# A nanobody against a Flavobacteriaceae AIG2-like protein

The surface covered by this nanobody was a patchwork of helices and loops, with aromatic and other hydrophobic side chains lying among acidic ones. It belonged to a gamma-glutamylcyclotransferase AIG2-like domain-containing protein from Flavobacteriaceae.

Target sequence: MPTASNYLFVYGTLMQDFKNEMSQFLASHSQFIAHGYFTGKLYEVDGFPGAIPSDDEHEKVYGSVFKLHDINKVFEVLDAYEGIDKTSSEPDLYNRVLVDVSLDNKESLSCWVYIYNFPVDTLKRIPSGNYKSSI

Starting nanobody: QVQLVESGGGMVQPGGSLRLSCAASGFTFSYHFMSWVRRAPGKGPEWVSVINHKSTFISYADSVEGRFTISRDNAKNTLYLQMNSLKPEDTALYYCARGSPGFFIEGISYWGQGTQVTVSS

A model of the two together, with the target as the first chain:
């Protein structure tokens, strides 16, 4: 049974605004570890990012890795924030899955990530793999 | 094109209640965080409340927590604000907005025309 990880990979704007409630919650329950990437494609959904895994090693989604303290409490809050509803049969906008993240020191780490769960064929690709929030 | 149309404002005595509605069109309502924002006379905009796309995350400004309840009906593309125990300082033009201020998913990108709430004896 693949297993837990205490690491979260963030590719969106979760830490871009230190004044918001979720950034403050994450900062108080985690430690920044490193920057890195996973093999995937990044899209603009409609003012927010969505990433999916890719089989093409040249496709990268860049972000930050945090080691979580009190992982069950943290994911209870983050899953609710991201709209993961285990009591509903309707698909969620994101699923939380484990991916292998390549760190900037070239080590690899298994991290949780929120992966976009709907079709991307009509969405604008972000080829750089780096998301910047629009106002 | 995105449209947000608020309704349900009016005059009410302190301690009273009102329920605001916001009809949304021109976008996939069920994908977006939605907010209520208000503008009191002579003041800039003040964020009131936010709800995510699944109603699994809800937050309120301290000044309204415990008195206001945000909700949404994704089948009807409608956002709501139940306002109870109203105070004179709640007097403002209330706007329905797409997005959330300072939250990770989306900044506020579209606003309605607003509905006036006046709380006075």
């Amino acid at each position: 049974m693949p297993t837990a990880s205490n690491y979260l990979f963030v590719y969106g704007t979760l830490m871009q605004d230190f004044k918001n409630e979720m950034s403050q919650f994450l900062a108080s329950h985690s430690q920044f570890i490193a920057h890195g990437y996973f093999t995937g494609k990044l899209y603009e959904v409609d003012g927010f990012p969505g990433a999916i895994p890719s089989d093409d090693e040249h496709e990268k989604v860049y972000g930050s890795v945090f080691k979580l303290h009190d992982i069950n409490k943290v994911f209870e809050v983050l899953d609710a924030y991201e709209g993961i509803d285990k009591t509903s049969s309707e698909p969620d906008l994101y699923n939380r899955v484990l991916v292998d993240v390549s760190l900037d020191n070239k080590e690899s780490l298994s991290c949780w990530v929120y992966i976009y769960n709907f079709p991307v064929d009509t969405l604008k690709r972000i080829p750089s793999g780096n998301y910047k929030s629009s106002i | 094109q995105v449209q947000l149309v608020e309704s349900g404002g009016g005059m009410v005595q302190p301690g009273g209640s009102l329920r605001l509605s916001c009809a949304a069109s021109g976008f996939t309502f069920s994908y977006h965080f939605m907010s209520w924002v208000r503008r009191a006379p002579g003041k800039g905009p003040e964020w009131v409340s936010v709800i995510n796309h699944k109603s699994t995350f809800i937050s309120y400004a301290d000044s309204v927590e415990g008195r206001f309840t945000i909700s949404r009906d994704n089948a009807k593309n409608t956002l709501y604000l139940q306002m109870n125990s109203l105070k004179p300082e709640d007097t403002a033009l209330y706007y329905c907005a797409r997005g959330s201020p300072g939250f990770f998913i989306e900044g506020i990108s579209y606003w309605g025309q607003g509905t006036q709430v006046t709380v006075s004896s």

All structures and effects here were computed predictions, and real binding may differ. Residues are numbered sequentially along each chain, not by an antibody scheme. Each round altered the best design so far, the incumbent, and its substitutions were kept only if they improved on it.

## The CDR2 edge and CDR3

Round 1 combined N52→D and T56→N in CDR2 with F104→H in CDR3, and the predicted verdict for binding was no real change. The binder's N52 had hydrogen-bonded to the backbone of target A80 and Y81, and its T56 to that of A80. Their replacements lost those bonds, while H104 left target L14 to pack against G47 and hydrogen-bond to Y131. The pose shifted, costing binder H32 its hold on target D46. Gains may have offset losses, and the starting design stayed.

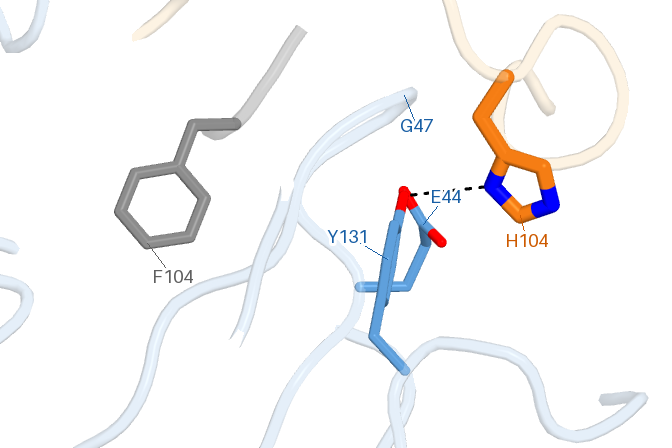
F104→H with the old binder laid onto the new pose, showing the old side chain in gray, the new in orange, and target E44, G47 and Y131 in blue. The close-ups each come from a single predicted structure, whose polar contacts are dashed; the text goes by what most predictions agree on, which may be fewer bonds.

In round 2, introducing H32→E, F57→S and E106→K, one in each CDR, decreased predicted affinity. The variant could not be placed reliably on the target, so its contacts were unknown. In the incumbent, H32 hydrogen-bonded to target D46 and F57 lay against target M22 and Y81. A glutamate facing an aspartate, or the loss of an aromatic ring, could have hurt, but no substitution could be singled out.

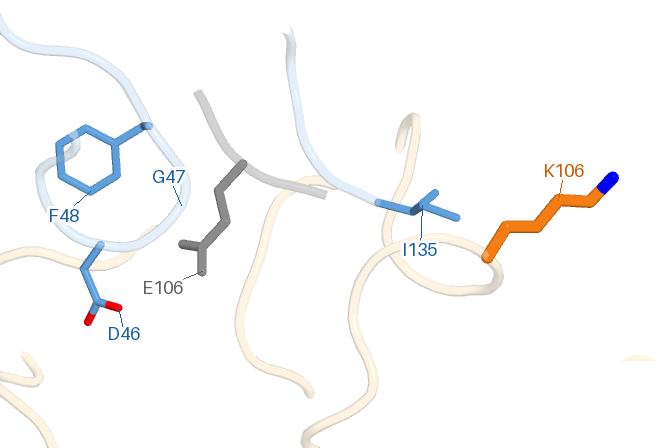
E106→K, with the variant laid onto the earlier pose, near target D46, G47, F48 and I135.

Once E106→T was made in round 3, the modelled interaction was strengthened, and the variant became the incumbent. This CDR3 glutamate had grazed target D46 and G47, whereas threonine only brushed I135. Binder H32 also gained a hydrogen bond to the backbone of target D46. Removing a negative charge near that aspartate may have helped in this pose.

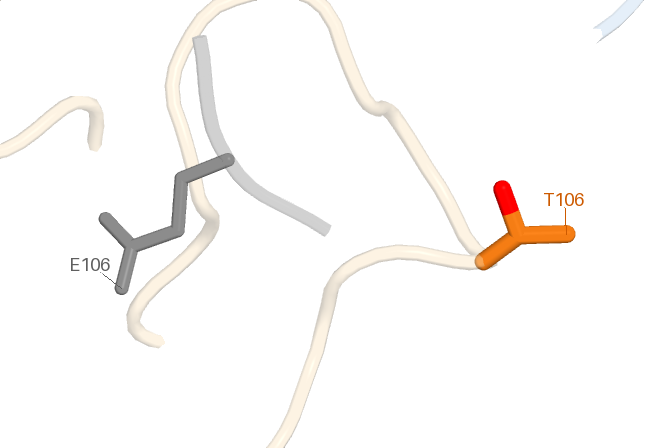
E106→T, with the old binder laid onto the new pose and no target residue close enough to draw.

## CDR1 and the flanks of CDR3

With Y31→H in round 4, the binder was predicted to bind about equally well. The pose shifted, but histidine in this CDR1 position rested on target L93 and F118 as tyrosine had. A smaller flat ring apparently sufficed for that hydrophobic patch. With nothing gained, the incumbent kept its tyrosine.

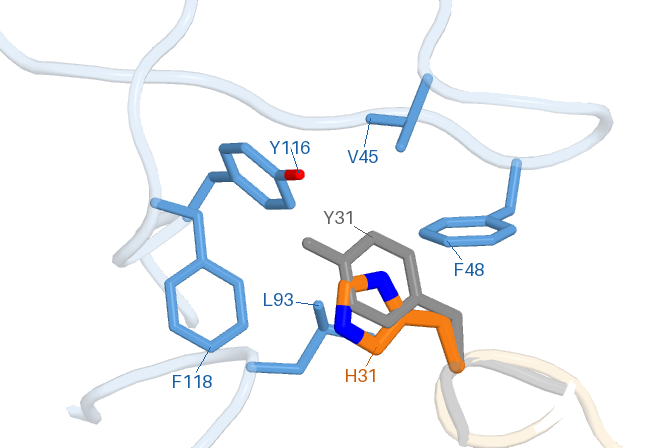
Y31→H beside target V45, F48, L93, Y116 and F118.

For round 5, the model suggested that I108→V left affinity about where it was. Neither side chain at this CDR3 position made lasting contact with the target, which probably explained why trimming a carbon mattered so little.

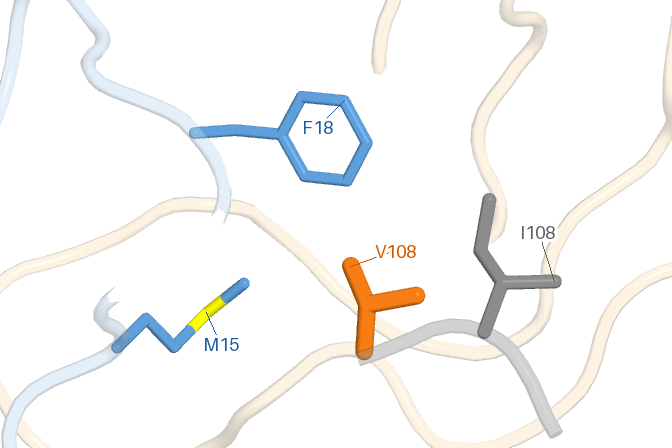
I108→V with target M15 and F18.

Round 6 brought F27→I and Y31→R in CDR1 together with G102→D in CDR3, and the model said they weakened the interface. No dependable pose emerged. Previously, binder F27 had skimmed target D46, Y31 had covered target L93 and F118, and the G102 backbone had hydrogen-bonded to target Y81. Putting a charge on a hydrophobic patch or restricting a flexible glycine were plausible costs, though neither was tested alone.

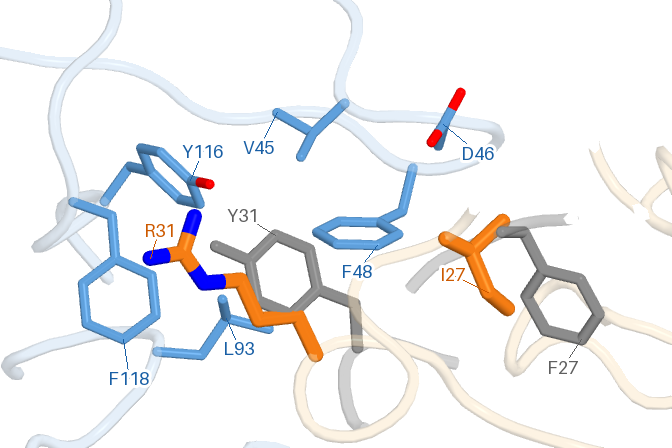
Y31→R and F27→I near target V45, D46, F48, L93 and F118.

## Around the target's Y81 and D46

When F57→W was introduced in round 7, the predicted verdict was improvement, and tryptophan was carried forward. Both rings at this CDR2 position packed against target M22 and Y81. The partners were unchanged, so the gain may have come from the broader indole covering the same methionine and tyrosine more fully.

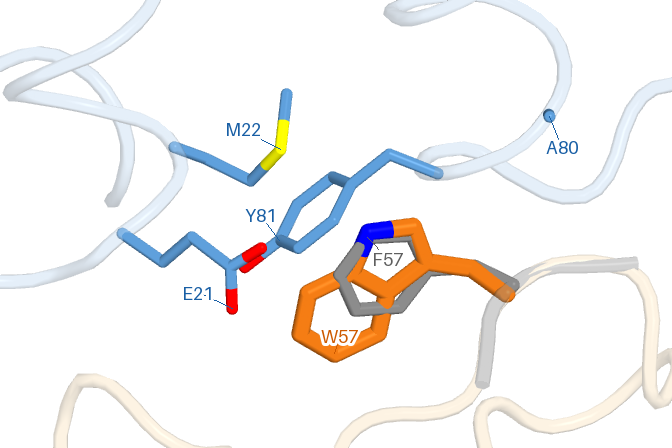
F57→W against target E21, M22, A80 and Y81.

Introducing T106→E in round 8 decreased computed affinity, so threonine stayed. It had no consistent target contact in the incumbent, while glutamate came within grazing distance of target D46, G47 and F48. The pose shifted, and binder F103 and F104 gained packing, the former on target N20 and the latter on M22 and Y81. As in round 3, a carboxylate near target D46 seemed unwelcome.

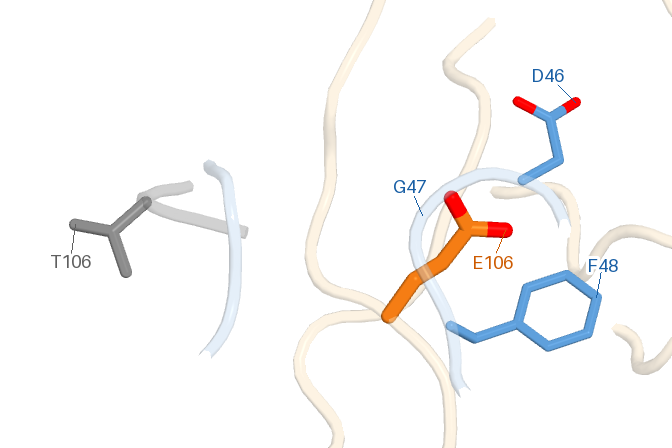
T106→E, with the old binder laid onto the new pose, near target D46, G47 and F48.

Once F33→Y was made in round 9, the predicted interaction was severely undermined. The CDR1 phenylalanine had packed against target Y81, and the tyrosine variant had no trustworthy placement. Only a hydroxyl separates these residues, so the site may have lacked either room for it or a partner to bond with it.

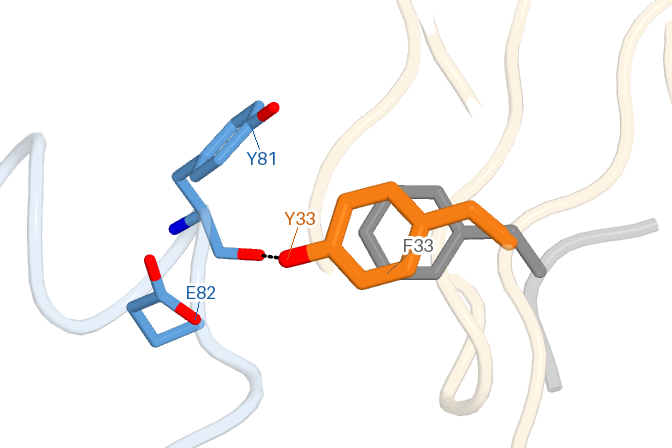
F33→Y beside target Y81 and E82.

With Y31→L in round 10, the binder was expected to bind worse. Tyrosine had spread across target V45, F48, L93 and F118, but leucine scarcely reached F48 and L93. Binder H53 and K54 also lost their hydrogen bonds to the backbone of target E82 and G83, and new CDR3 packing did not compensate. Set beside round 4, this suggested that a flat ring mattered more here than hydrophobicity alone.

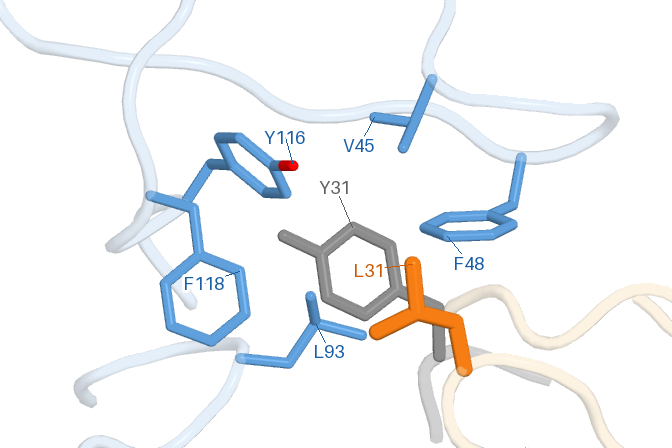
Y31→L among target V45, F48, L93, Y116 and F118.

## The face formed by CDR1 and CDR3

In round 11, the model suggested that P101→Y left affinity roughly unchanged. The CDR3 proline had only brushed target N20, whereas tyrosine packed against it. The pose shifted, and binder F104 picked up target V10. The extra contact brought no clear benefit, and proline remained.

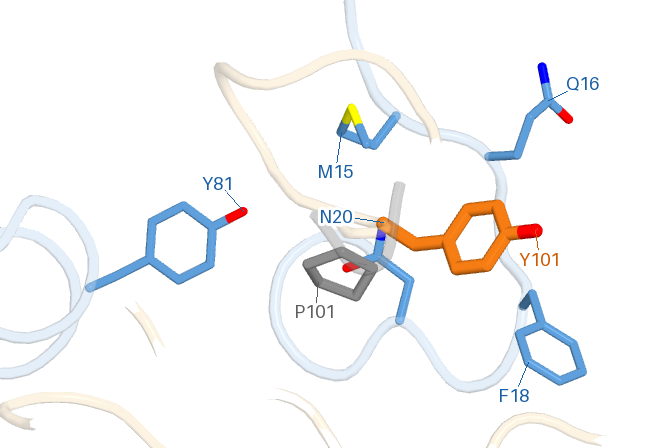
P101→Y near target M15, Q16, F18, N20 and Y81.

Round 12 rewrote CDR1 with Y31→F, H32→Y and F33→H, which the model said weakened the interface. F31 kept most of the tyrosine's packing but lost target V45. Y32 hydrogen-bonded to both the side chain and backbone of target D46, and H33 did likewise with target Y81. The pose moved, and binder T56 lost its packing on target A80. New hydrogen bonds may not have repaid the cost of taking polar groups out of water, though the individual effects could not be separated.

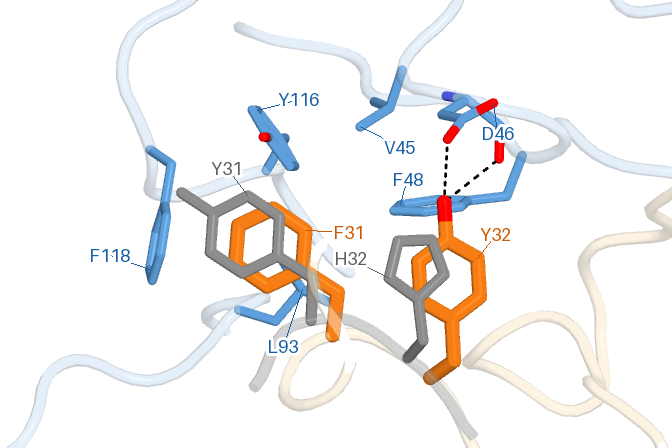
Y31→F and H32→Y with target V45, D46, F48, L93 and F118.

When Y31→H, S100→E and F103→N were introduced in round 13, the computed verdict was improvement, and all three entered the incumbent. In a shifted pose, H31 held on to target L93 and F118 but gave up V45 and F48. In CDR3, serine had lacked a steady partner, whereas E100 packed against target Y81 and hydrogen-bonded to it. N103 settled on target T13, which phenylalanine had merely grazed. A carboxylate suits a tyrosine hydroxyl, but the credit belonged to the set.

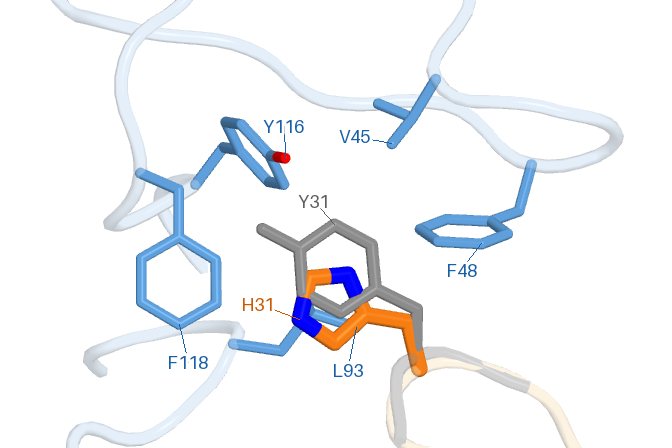
Y31→H near target V45, F48, L93, Y116 and F118.

Introducing H32→Y, I105→V and T106→E in round 14 left predicted affinity about the same, and the incumbent stood. Y32 retained a hydrogen bond to target D46 and added one to its backbone, but no longer packed against it. V105 lost the isoleucine's contact with target Y131, and E106 traded packing on target G47 and F48 for a light touch on I135. The tie could have concealed opposing effects.

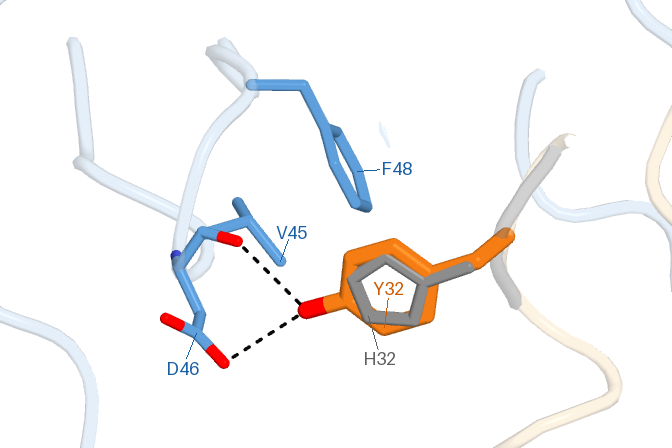
H32→Y beside target V45, D46 and F48.

Once I108→L was made in round 15, the modelled interaction was preserved much as in the incumbent. Like isoleucine and the earlier valine, leucine found no stable partner on the target, so rearranging the branch presumably changed little at the interface. Isoleucine was kept.

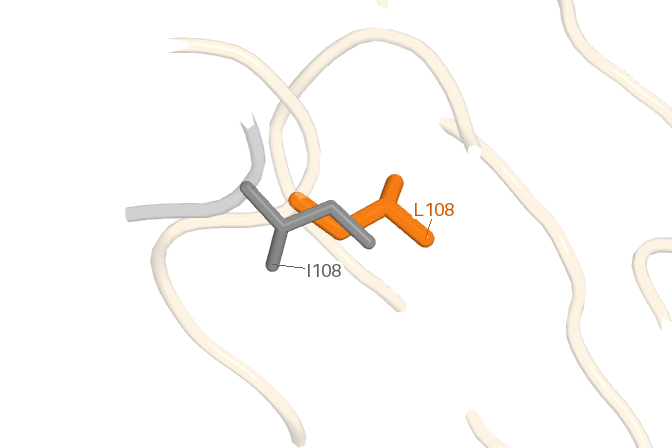
I108→L, with no target residue near enough to draw.

With H32→Y alone in round 16, the binder was predicted to bind far worse. The contacts did not explain this: tyrosine kept the histidine's hydrogen bond to target D46 and its packing on D46 and F48, and even added a bond to the D46 backbone. The result suggested that the accompanying substitutions in round 14 had offset or removed a penalty.

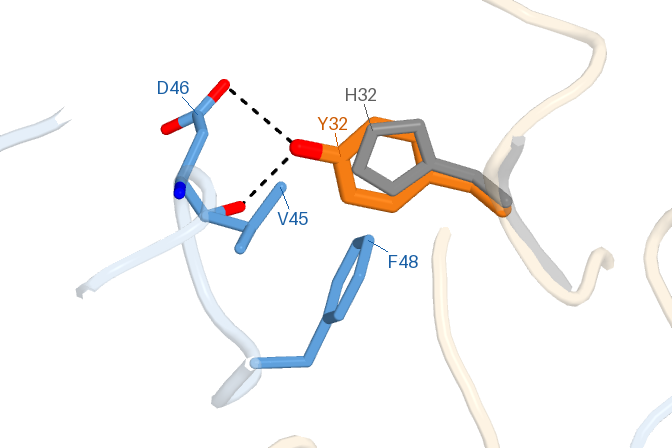
H32→Y with target V45, D46 and F48.

In round 17, the model suggested that T106→E left affinity higher than before, and the substitution was kept. Threonine had packed against target G47 and F48, while glutamate only skimmed F18 and I135, so direct contacts offered little explanation. Unlike in round 8, however, the glutamate did not touch target D46. The substitutions from round 13 may have repositioned CDR3 so that the same charge met different surroundings.

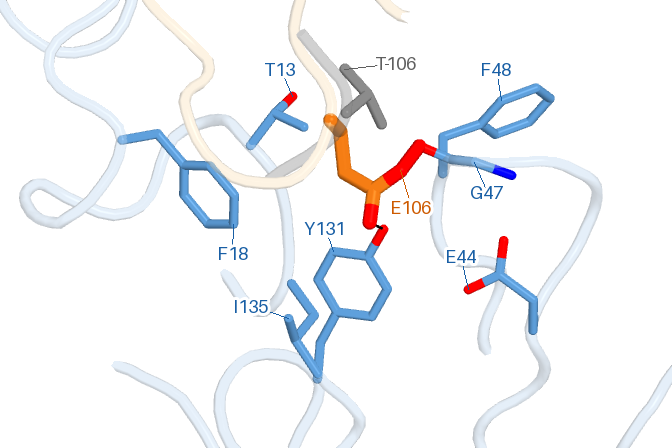
T106→E among target T13, F18, E44, G47, F48, Y131 and I135.

## The interface as a whole

The round 17 variant was the best overall, with a confidently modelled interface and far better predicted binding than the start. It carried Y31→H, F57→W, S100→E and F103→N, while position 106 had returned to its original glutamate.

Final nanobody: QVQLVESGGGMVQPGGSLRLSCAASGFTFSHHFMSWVRRAPGKGPEWVSVINHKSTWISYADSVEGRFTISRDNAKNTLYLQMNSLKPEDTALYYCARGEPGNFIEGISYWGQGTQVTVSS

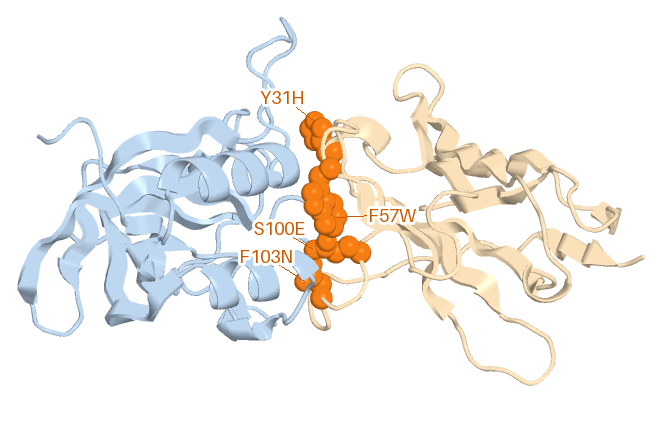
The final complex, with the target in pale blue, the binder in pale orange and side chains that differ from the start as orange spheres.

The predictions favored a binder that surrounded target Y81, using phenylalanine at 33, tryptophan at 57 and glutamate at 100, the last tested only alongside H31 and N103. They also favored a flat ring at 31 over target L93 and F118, and histidine at 32 against target D46, which formed a salt bridge with binder R98.

In the best design, the polar CDR2 residues N52, H53, K54 and T56 hydrogen-bonded to the target backbone from A80 to G83. Binder K54 also paired with target D92, and binder S59 with target E21, although none of these positions was varied alone.

The changes to avoid, by these predictions, were tyrosine at 33, a lone switch to tyrosine at 32, and leucine at 31. Positions 101 and 108 tolerated what was tried. Position 106 depended on its neighbors, with glutamate favored only in a setting where it stayed clear of target D46.